The target is a DUF552 domain-containing protein from the TACK group.

Target sequence: MTEQQVSLDEELRMLREIENEVQSILKKSRKDRREINERVYYFKLNNLNRLDDIWKVIEEMNVILISLDGLGLNDLKNFITELKKRVSDENIYLIRWPILLILPRHMKLIIHD

Starting minibinder sequence: SMSLEEFKKNFKGSPAVKKAIVRGVEENKDKMSEKEQEQFIDILITMIEGDGEKNIKLWNEPPPQ

Predicted starting complex, target first:
């Protein structure tokens, strides 16, 4: 019980740190005057039962954060294989294990040196 | 597939990719058997393949504050 509570708090803090980095990246990656219509979706995957939801959100040109920590290794391998069929490698970012960021094809992550 | 030690010794790709994979395995080592670590290494290689060096930059930076 107590260990579950500590693990959840740590995960939430990590997600907030990553969310802040994503917000900064999105501000830098915006093109000209564009309206911000993209939503940011977060999926915590514990199995592959909801992959269709992820594919739909990707097709709708949204920003996606996915936590992979809940997948067994075979499911993780299968997920990555299927993801790469649908999303170009340049739009898949491993910000910090286990968090993936997926940008829609019209967005570009620009990492300032 | 290879063990973490074999990976460190034999991986010929980008030093940045090597560093990121080693960090990923070491941060999660307590959750995995050695066989699972080998599978994890293969999965991370697949995930990072392509523009992996650009994608890894964020992973290798220290967390904010």
């Amino acid at each position: 019980m107590t260990e579950q509570q500590v693990s959840l708090d740590e995960e939430l803090r990590m997600l907030r740190e990553i969310e802040n980095e994503v917000q900064s990246i999105l501000k830098k990656s915006r093109k000209d005057r564009r309206e911000i219509n993209e939503r940011v979706y977060y999926f915590k995957l514990n199995n592959l039962n909801r992959l269709d939801d992820i594919w739909k959100v990707i097709e709708e040109m949204n920003v996606i954060l996915i936590s992979l920590d809940g997948l067994g290794l075979n499911d993780l391998k299968n997920f990555i294989t299927e993801l790469k069929k649908r999303v170009s490698d340049e739009n898949i970012y491993l910000i910090r294990w286990p968090i993936l960021l997926i940008l829609p094809r019209h967005m570009k992550l620009i990492i300032h040196d | 597939s290879m063990s973490l030690e074999e990976f460190k010794k034999n991986f010929k790709g980008s030093p940045a990719v090597k560093k990121a994979i080693v960090r990923g395995v070491e941060e999660n080592k307590d959750k995995m058997s050695e066989k699972e670590q080998e599978q994890f290494i293969d999965i991370l290689i697949t995930m990072i393949e392509g523009d992996g060096e650009k994608n890894i930059k964020l992973w290798n930076e220290p967390p904010p504050q």

Every structure and outcome that follows is a prediction from a structural model, plausible but untested by experiment.

## Candidate 1: positions 28 and 55

We begin with two replacements in the binder, asparagine 28 to phenylalanine and asparagine 55 to phenylalanine. This candidate is expected to be a weaker binder than its parent, the starting design.

Asn28, in the second helix, only grazes the target's Trp97. Asn55, in the long loop that ends the binder, hydrogen bonds to the backbone of the target's Ile92. With both replaced, the model cannot place the binder reliably. A phenyl ring cannot make that hydrogen bond, which may be the trouble, but either replacement could be responsible. We keep the starting design.

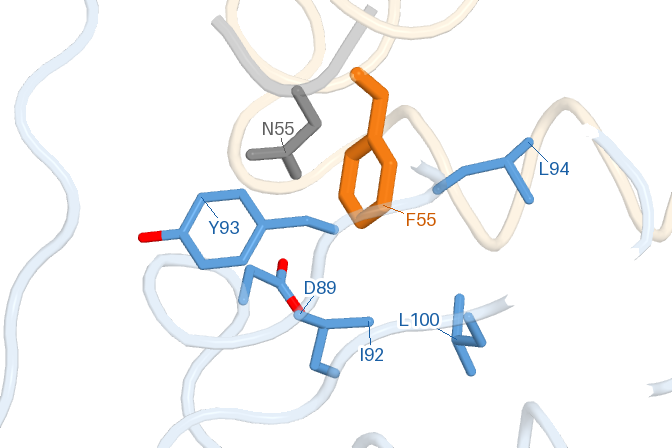
Asparagine 55 to phenylalanine, with the old side chain in gray, the new one in orange, and target residues including Ile92, Tyr93 and Leu94 in blue. Here and below, any dashes link polar atoms that lie close in one sampled model; the text follows the consensus of the predictions, so the two can differ.

## Candidate 2: position 24

Now take glycine 24 to isoleucine, in the binder's second helix. The result is expected to be a much stronger binder.

Glycine has no side chain and makes no consistent contact here, whereas isoleucine rests against the target's Trp97. Covering that large ring with a nonpolar group probably helps, and removing a glycine may also steady the helix. The gain comes despite losses in the binder's loop: Lys57 gives up its salt bridge to the target's Asp113, while Trp59 and Pro64 part from the target's Leu94 and Glu21, respectively. This candidate becomes the parent.

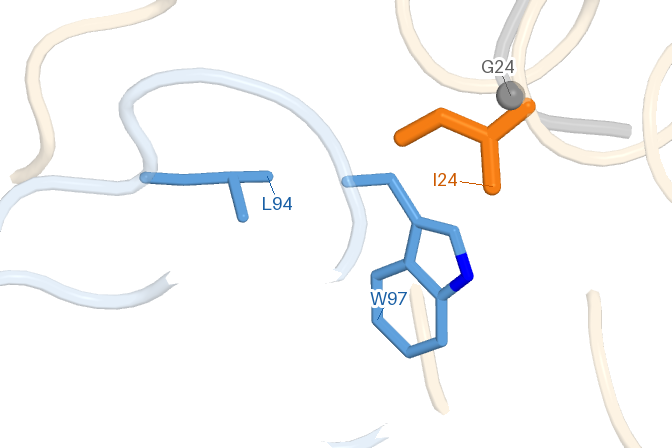
Glycine 24 to isoleucine, beside the target's Leu94 and Trp97.

## Candidate 3: position 40

In the binder's third helix, we have phenylalanine 40 to tyrosine. We expect a far weaker binder from this one.

Phe40 sits against a hydrophobic patch formed by the target's Leu73, Leu76 and Trp97. Tyrosine adds only a hydroxyl, yet the model no longer settles on a complex. Perhaps the hydroxyl has no room, or must shed water without finding a hydrogen bond partner. The parent stays.

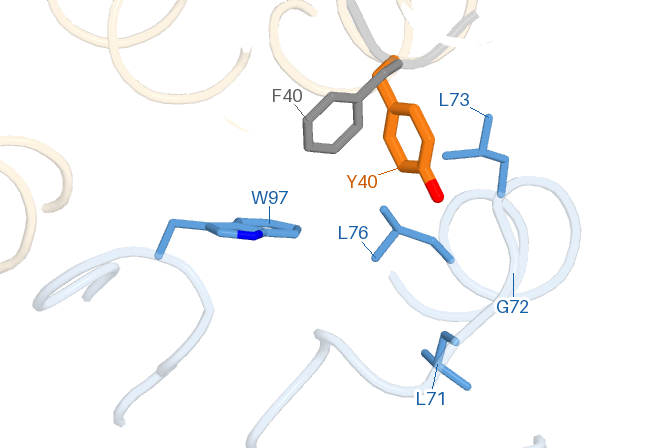
Phenylalanine 40 to tyrosine, overlaid on the parent's pose near the target's Leu73, Leu76 and Trp97.

## Candidate 4: positions 36 and 43

This candidate pairs glutamate 36 to aspartate with isoleucine 43 to lysine, both in the binder's third helix. It is expected to be a much weaker binder.

In the parent, Glu36 leans on the target's Leu73, and Ile43 lies against the target's Leu73, Leu76 and Lys77. The variant has no trustworthy placement, so we reason from those contacts. Aspartate shortens the reach toward Leu73. Lysine would put a positive charge beside leucines and another lysine. Both could hurt, and neither is carried forward.

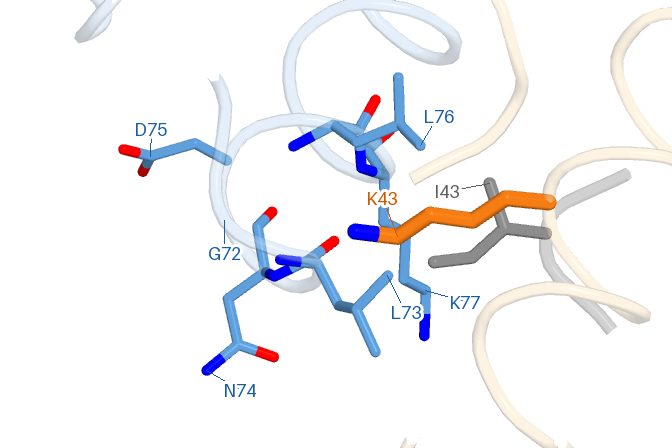
Isoleucine 43 to lysine, superimposed on the parent's pose with target residues including Leu73, Leu76 and Lys77.

## Candidate 5: position 57

Back in the binder's loop, the replacement is lysine 57 to valine. A much weaker binder is expected.

Lys57 lies along the target's Tyr93 and Ile111, and its backbone hydrogen bonds to that of the target's Leu94. Valine keeps the bond and the Ile111 contact but trades Tyr93 for Ile95. Elsewhere, the binder's Met47 picks up the target's Leu68 and Leu100, and its Leu58 gains a backbone hydrogen bond to Ile95. Losing the long lysine chain against the tyrosine ring may matter, but the contacts do not readily explain so large a drop. Lysine stays.

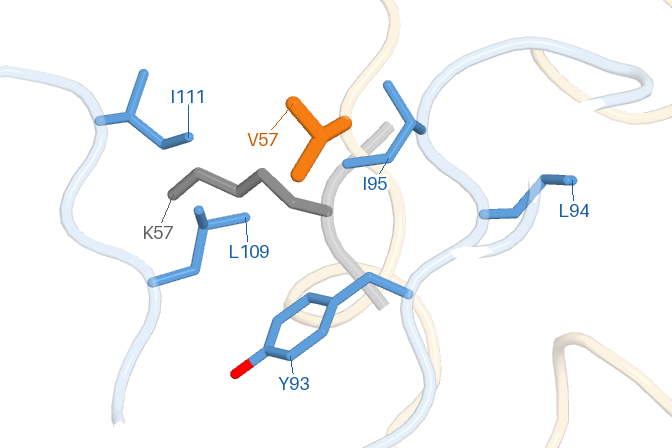
Lysine 57 to valine, with the parent laid onto the new pose near the target's Tyr93, Leu94, Ile95 and Ile111.

## Candidate 6: position 24

Next comes isoleucine 24 to valine in the binder's second helix. It is expected to bind about as strongly as the parent.

Valine is one carbon smaller, but it still reaches the target's Trp97. That suggests either branched, nonpolar side chain covers enough of the ring. With nothing gained, we continue with isoleucine.

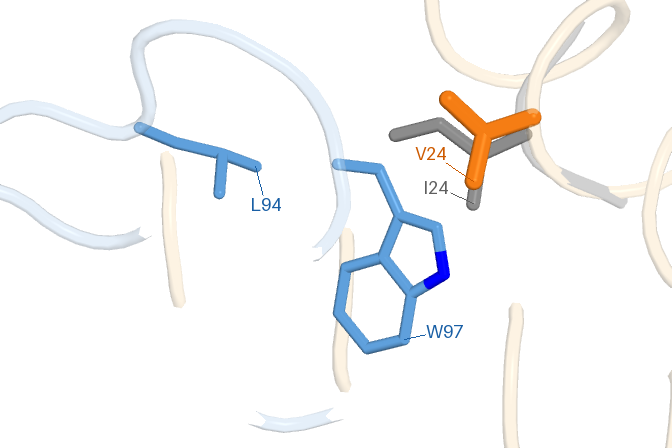
Isoleucine 24 to valine, next to the target's Leu94 and Trp97.

## Candidate 7: position 36

Here the binder has a single replacement, glutamate 36 to valine, and is expected to be far weaker for it.

Since Glu36 touches the target's Leu73, you might think a nonpolar residue would suit. Yet the model finds no dependable arrangement for the pair. Valine is shorter than glutamate and less comfortable in a helix. So is the aspartate tried earlier, so reach or helix stability could account for both results, although aspartate was not tried alone. The parent is unchanged.

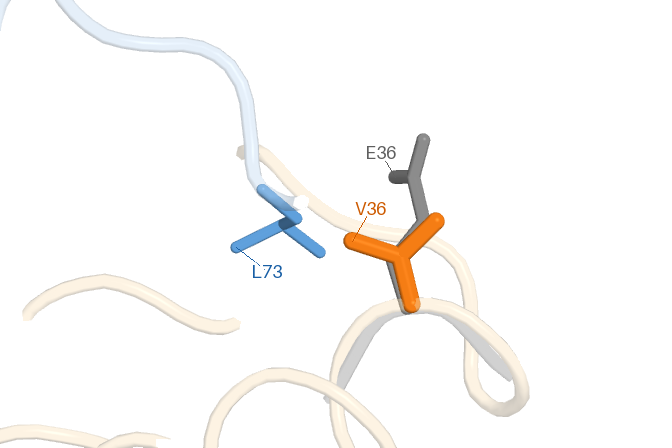
Glutamate 36 to valine, placed on the parent's pose beside the target's Leu73.

## Candidate 8: positions 40 and 48

Two replacements come together in the binder's third helix, phenylalanine 40 to tryptophan and isoleucine 48 to lysine. The expectation is a much weaker binder.

The parent's Phe40 meets the target's Leu73, Leu76 and Trp97, and its Ile48 meets the target's Leu94. Where the variant sits is uncertain. Tryptophan may be too bulky for its patch, and lysine brings a charge to a nonpolar contact. We cannot separate those effects, and both replacements are dropped.

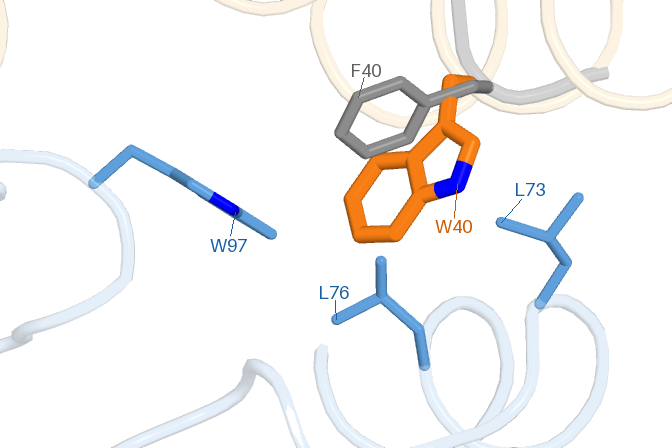
Phenylalanine 40 to tryptophan, overlaid on the parent's pose with the target's Leu73, Leu76 and Trp97.

## Candidate 9: position 57

Lysine 57 to glutamate reverses a charge in the binder's loop. This candidate is expected to be a far weaker binder.

The parent's lysine lies against the target's Tyr93 and Ile111, but with glutamate the complex is too uncertain to read contacts from. Repulsion from acidic target residues in the area, such as Asp89 and Glu90, is possible. Neutral valine also fared badly, however, so lysine's long, flexible chain or its positive charge may be useful in itself. We keep it.

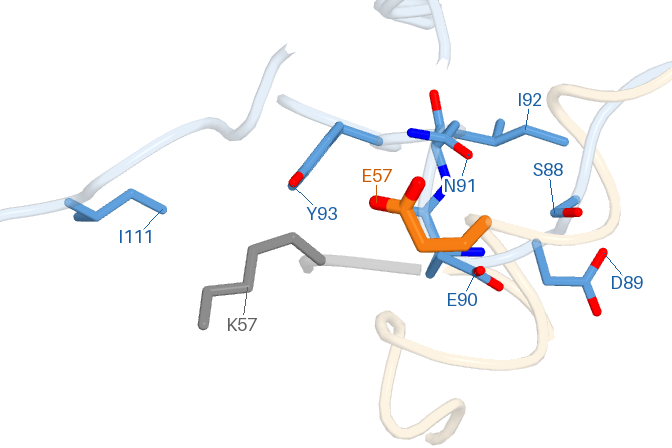
Lysine 57 to glutamate, set on the parent's pose among target residues including Asp89, Glu90, Tyr93 and Ile111.

## Candidate 10: position 40

Now consider phenylalanine 40 to aspartate in the binder. We expect this variant to be much weaker than the parent.

The ring that covers the target's Leu73, Leu76 and Trp97 gives way to a short, charged side chain, and no convincing complex emerges. Burying a carboxylate among nonpolar groups is costly, which probably adds to the loss of the ring. Phe40 remains.

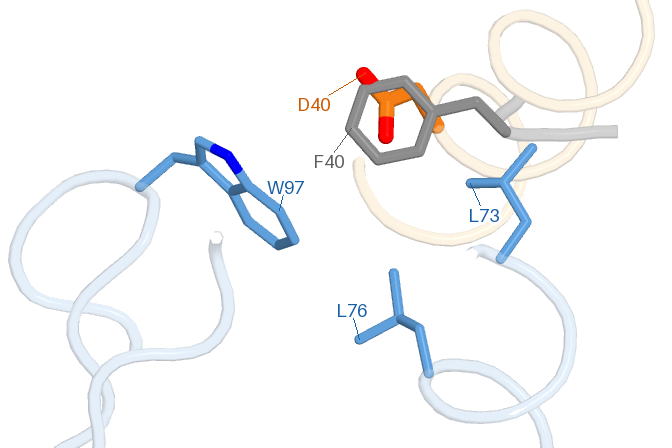
Phenylalanine 40 to aspartate, superimposed on the parent's pose by the target's Leu73, Leu76 and Trp97.

## Candidate 11: position 40

At the same binder position, we have phenylalanine 40 to valine. This, too, is expected to be a far weaker binder.

Valine is nonpolar, yet the model again cannot seat the binder with any certainty. It is probably too small to span the target's Leu73, Leu76 and Trp97 as phenylalanine does. Hydrophobic character alone seems insufficient here, and the parent stands.

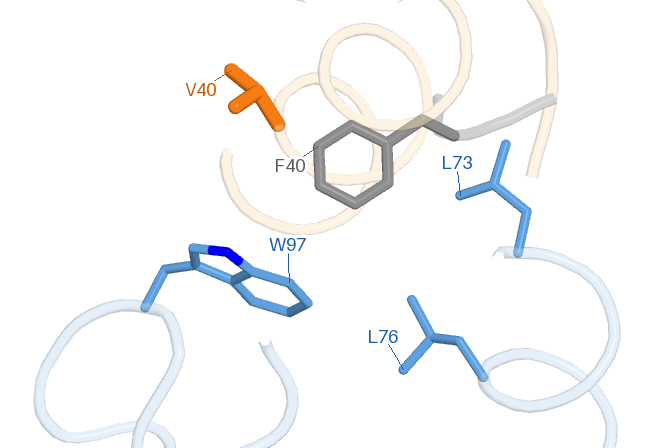
Phenylalanine 40 to valine, laid onto the parent's pose beside the target's Leu73, Leu76 and Trp97.

## Candidate 12: position 46

Further along the binder's third helix comes threonine 46 to aspartate. This candidate is expected to be a stronger binder.

Both residues hydrogen bond through their backbone to the target's Lys84, so the direct contact is unchanged. A negative charge near that lysine plausibly adds attraction, although no salt bridge appears in this structure. The binder's Ile56 also gains a contact with the target's Ile80, which may contribute. The new parent carries Ile24 and Asp46.

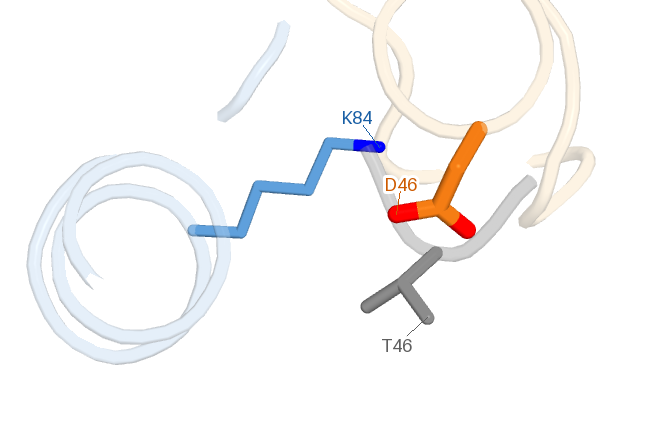
Threonine 46 to aspartate, with the target's Lys84.

## Candidate 13: position 56

In the binder's loop, we turn to isoleucine 56 to proline. A much weaker binder is the expected result.

Ile56 nestles among the target's Ile80, Ile92, Tyr93, Leu94 and Leu100, while proline makes no lasting contact. The binder shifts, and although its Met47 now reaches the target's Leu94, its Lys57 loses a backbone hydrogen bond to the target's Ile92. Proline likely both removes a hydrophobic anchor and constrains a backbone that needs to lie along the target's strand. Isoleucine stays.

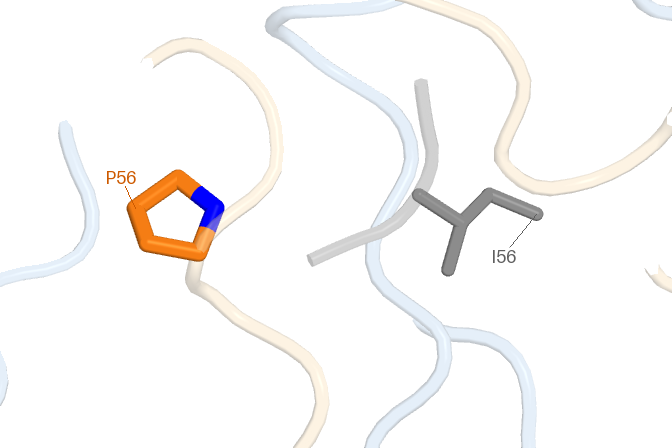
Isoleucine 56 to proline, with the parent laid onto the new pose and no target residue near enough to draw.

## Candidate 14: positions 54 and 58

The same binder loop now receives lysine 54 to tyrosine and leucine 58 to valine. Together they are expected to make a far weaker binder.

Lys54 has a backbone hydrogen bond to the target's Lys84, whereas tyrosine holds no regular contact. At position 58, leucine and valine alike just brush the target's Leu94. The binder's Ile56 also loses touch with the target's Ile80. The loop may be seated less well, but we cannot assign that to either replacement. Neither is kept.

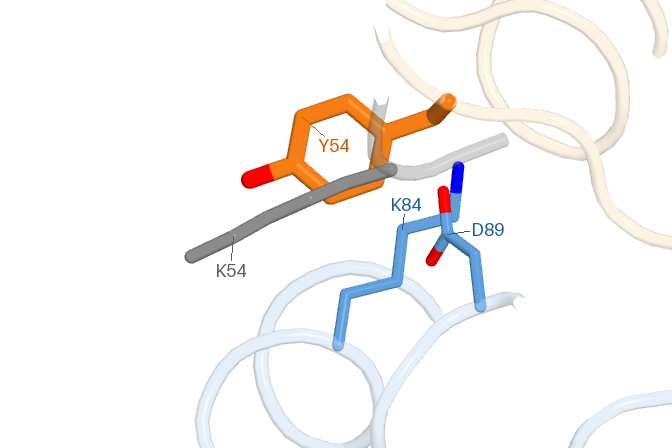
Lysine 54 to tyrosine, near the target's Lys84 and Asp89.

## Candidate 15: position 40

Phenylalanine 40 to tyrosine returns, this time in a binder carrying Asp46. Once more, it is expected to be much weaker than its parent.

Phe40 still rests on the target's Leu73, Leu76 and Trp97 in the parent, and tyrosine again leaves the binder's position unresolved. The gain at position 46 apparently cannot offset a hydroxyl in this patch. We retain phenylalanine.

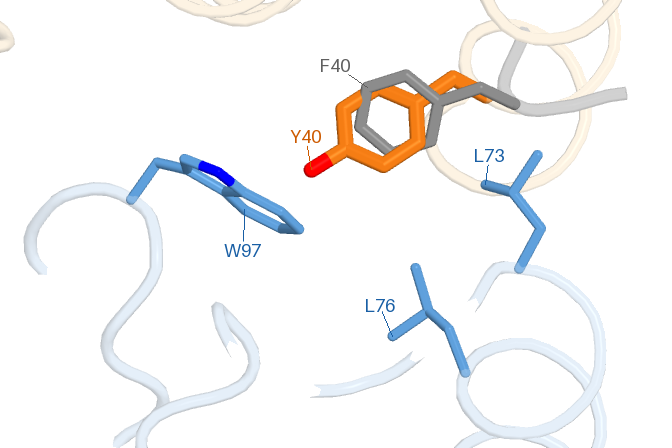
Phenylalanine 40 to tyrosine, shown with the target's Leu73, Leu76 and Trp97.

## Candidate 16: positions 20 and 48

This candidate combines alanine 20 to glutamate, in the binder's second helix, with isoleucine 48 to phenylalanine, in its third. It is expected to be a stronger binder.

In the current parent, neither Ala20 nor Ile48 keeps a contact with the target. Now Phe48 presses against the target's Leu94, and Glu20 lightly touches it. The binder's Asn55 gains a hydrogen bond to the target's Lys84, while its Ile56 loses the target's Ile80. The larger ring reaching Leu94 is an appealing explanation, but neither replacement is tried alone. Both are carried forward.

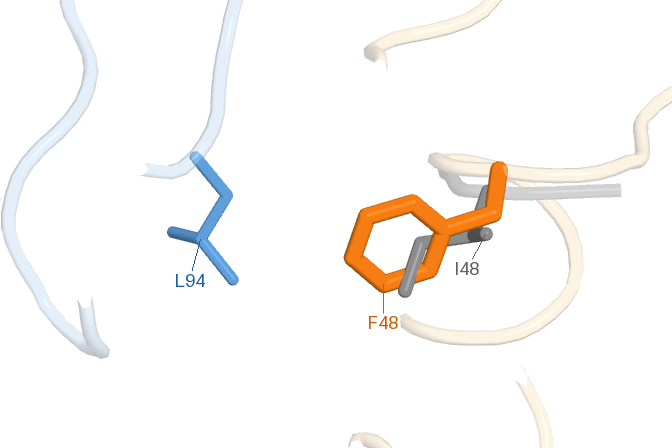
Isoleucine 48 to phenylalanine, beside the target's Leu94.

## What the predictions favor

That last candidate is the best overall. With Glu20, Ile24, Asp46 and Phe48, it is expected to be a much stronger binder than the starting design.

Final sequence: SMSLEEFKKNFKGSPAVKKEIVRIVEENKDKMSEKEQEQFIDILIDMFEGDGEKNIKLWNEPPPQ

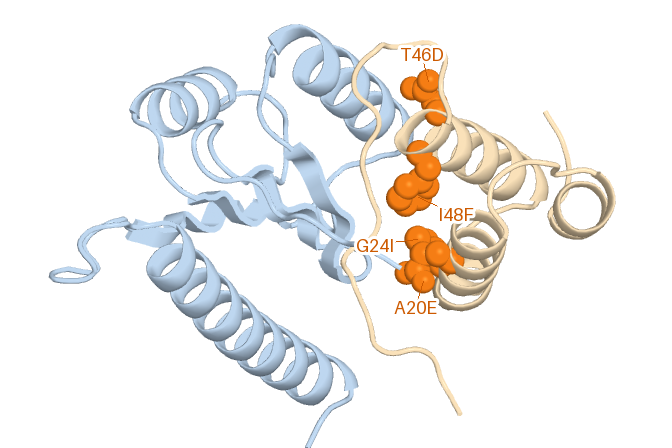
The whole final complex, with the target in pale blue, the binder in pale orange, and side chains that differ from the start as orange spheres.

So what does this target want? The predictions favor well-fitted nonpolar side chains over its Leu73, Leu76 and Trp97. On the binder, that means phenylalanine at 40, isoleucine at 43, and isoleucine or valine at 24, with Leu44 and Met47 also meeting Trp97. At the edge of that patch, they favor keeping the binder's Glu36.

They also favor a loop that runs along the target's strand, with backbone hydrogen bonds to its Ile92 and Leu94. The binder's Ile56 supplies a hydrophobic anchor, its Lys57 lies against the target's Tyr93, and its Trp59 covers a surface that includes the target's Ile25, Ile95, Leu101 and Leu109. Aspartate suits binder position 46, forming a salt bridge with the target's Lys84 in the final model, and Phe48 and Glu20 are favored as a pair near the target's Leu94.

The predictions argue against a polar or smaller side chain at binder position 40, valine at 36, proline at 56, and valine or glutamate at 57. Tryptophan at 40 and lysine at 43 or 48 also look unfavorable, though each appears only alongside another replacement.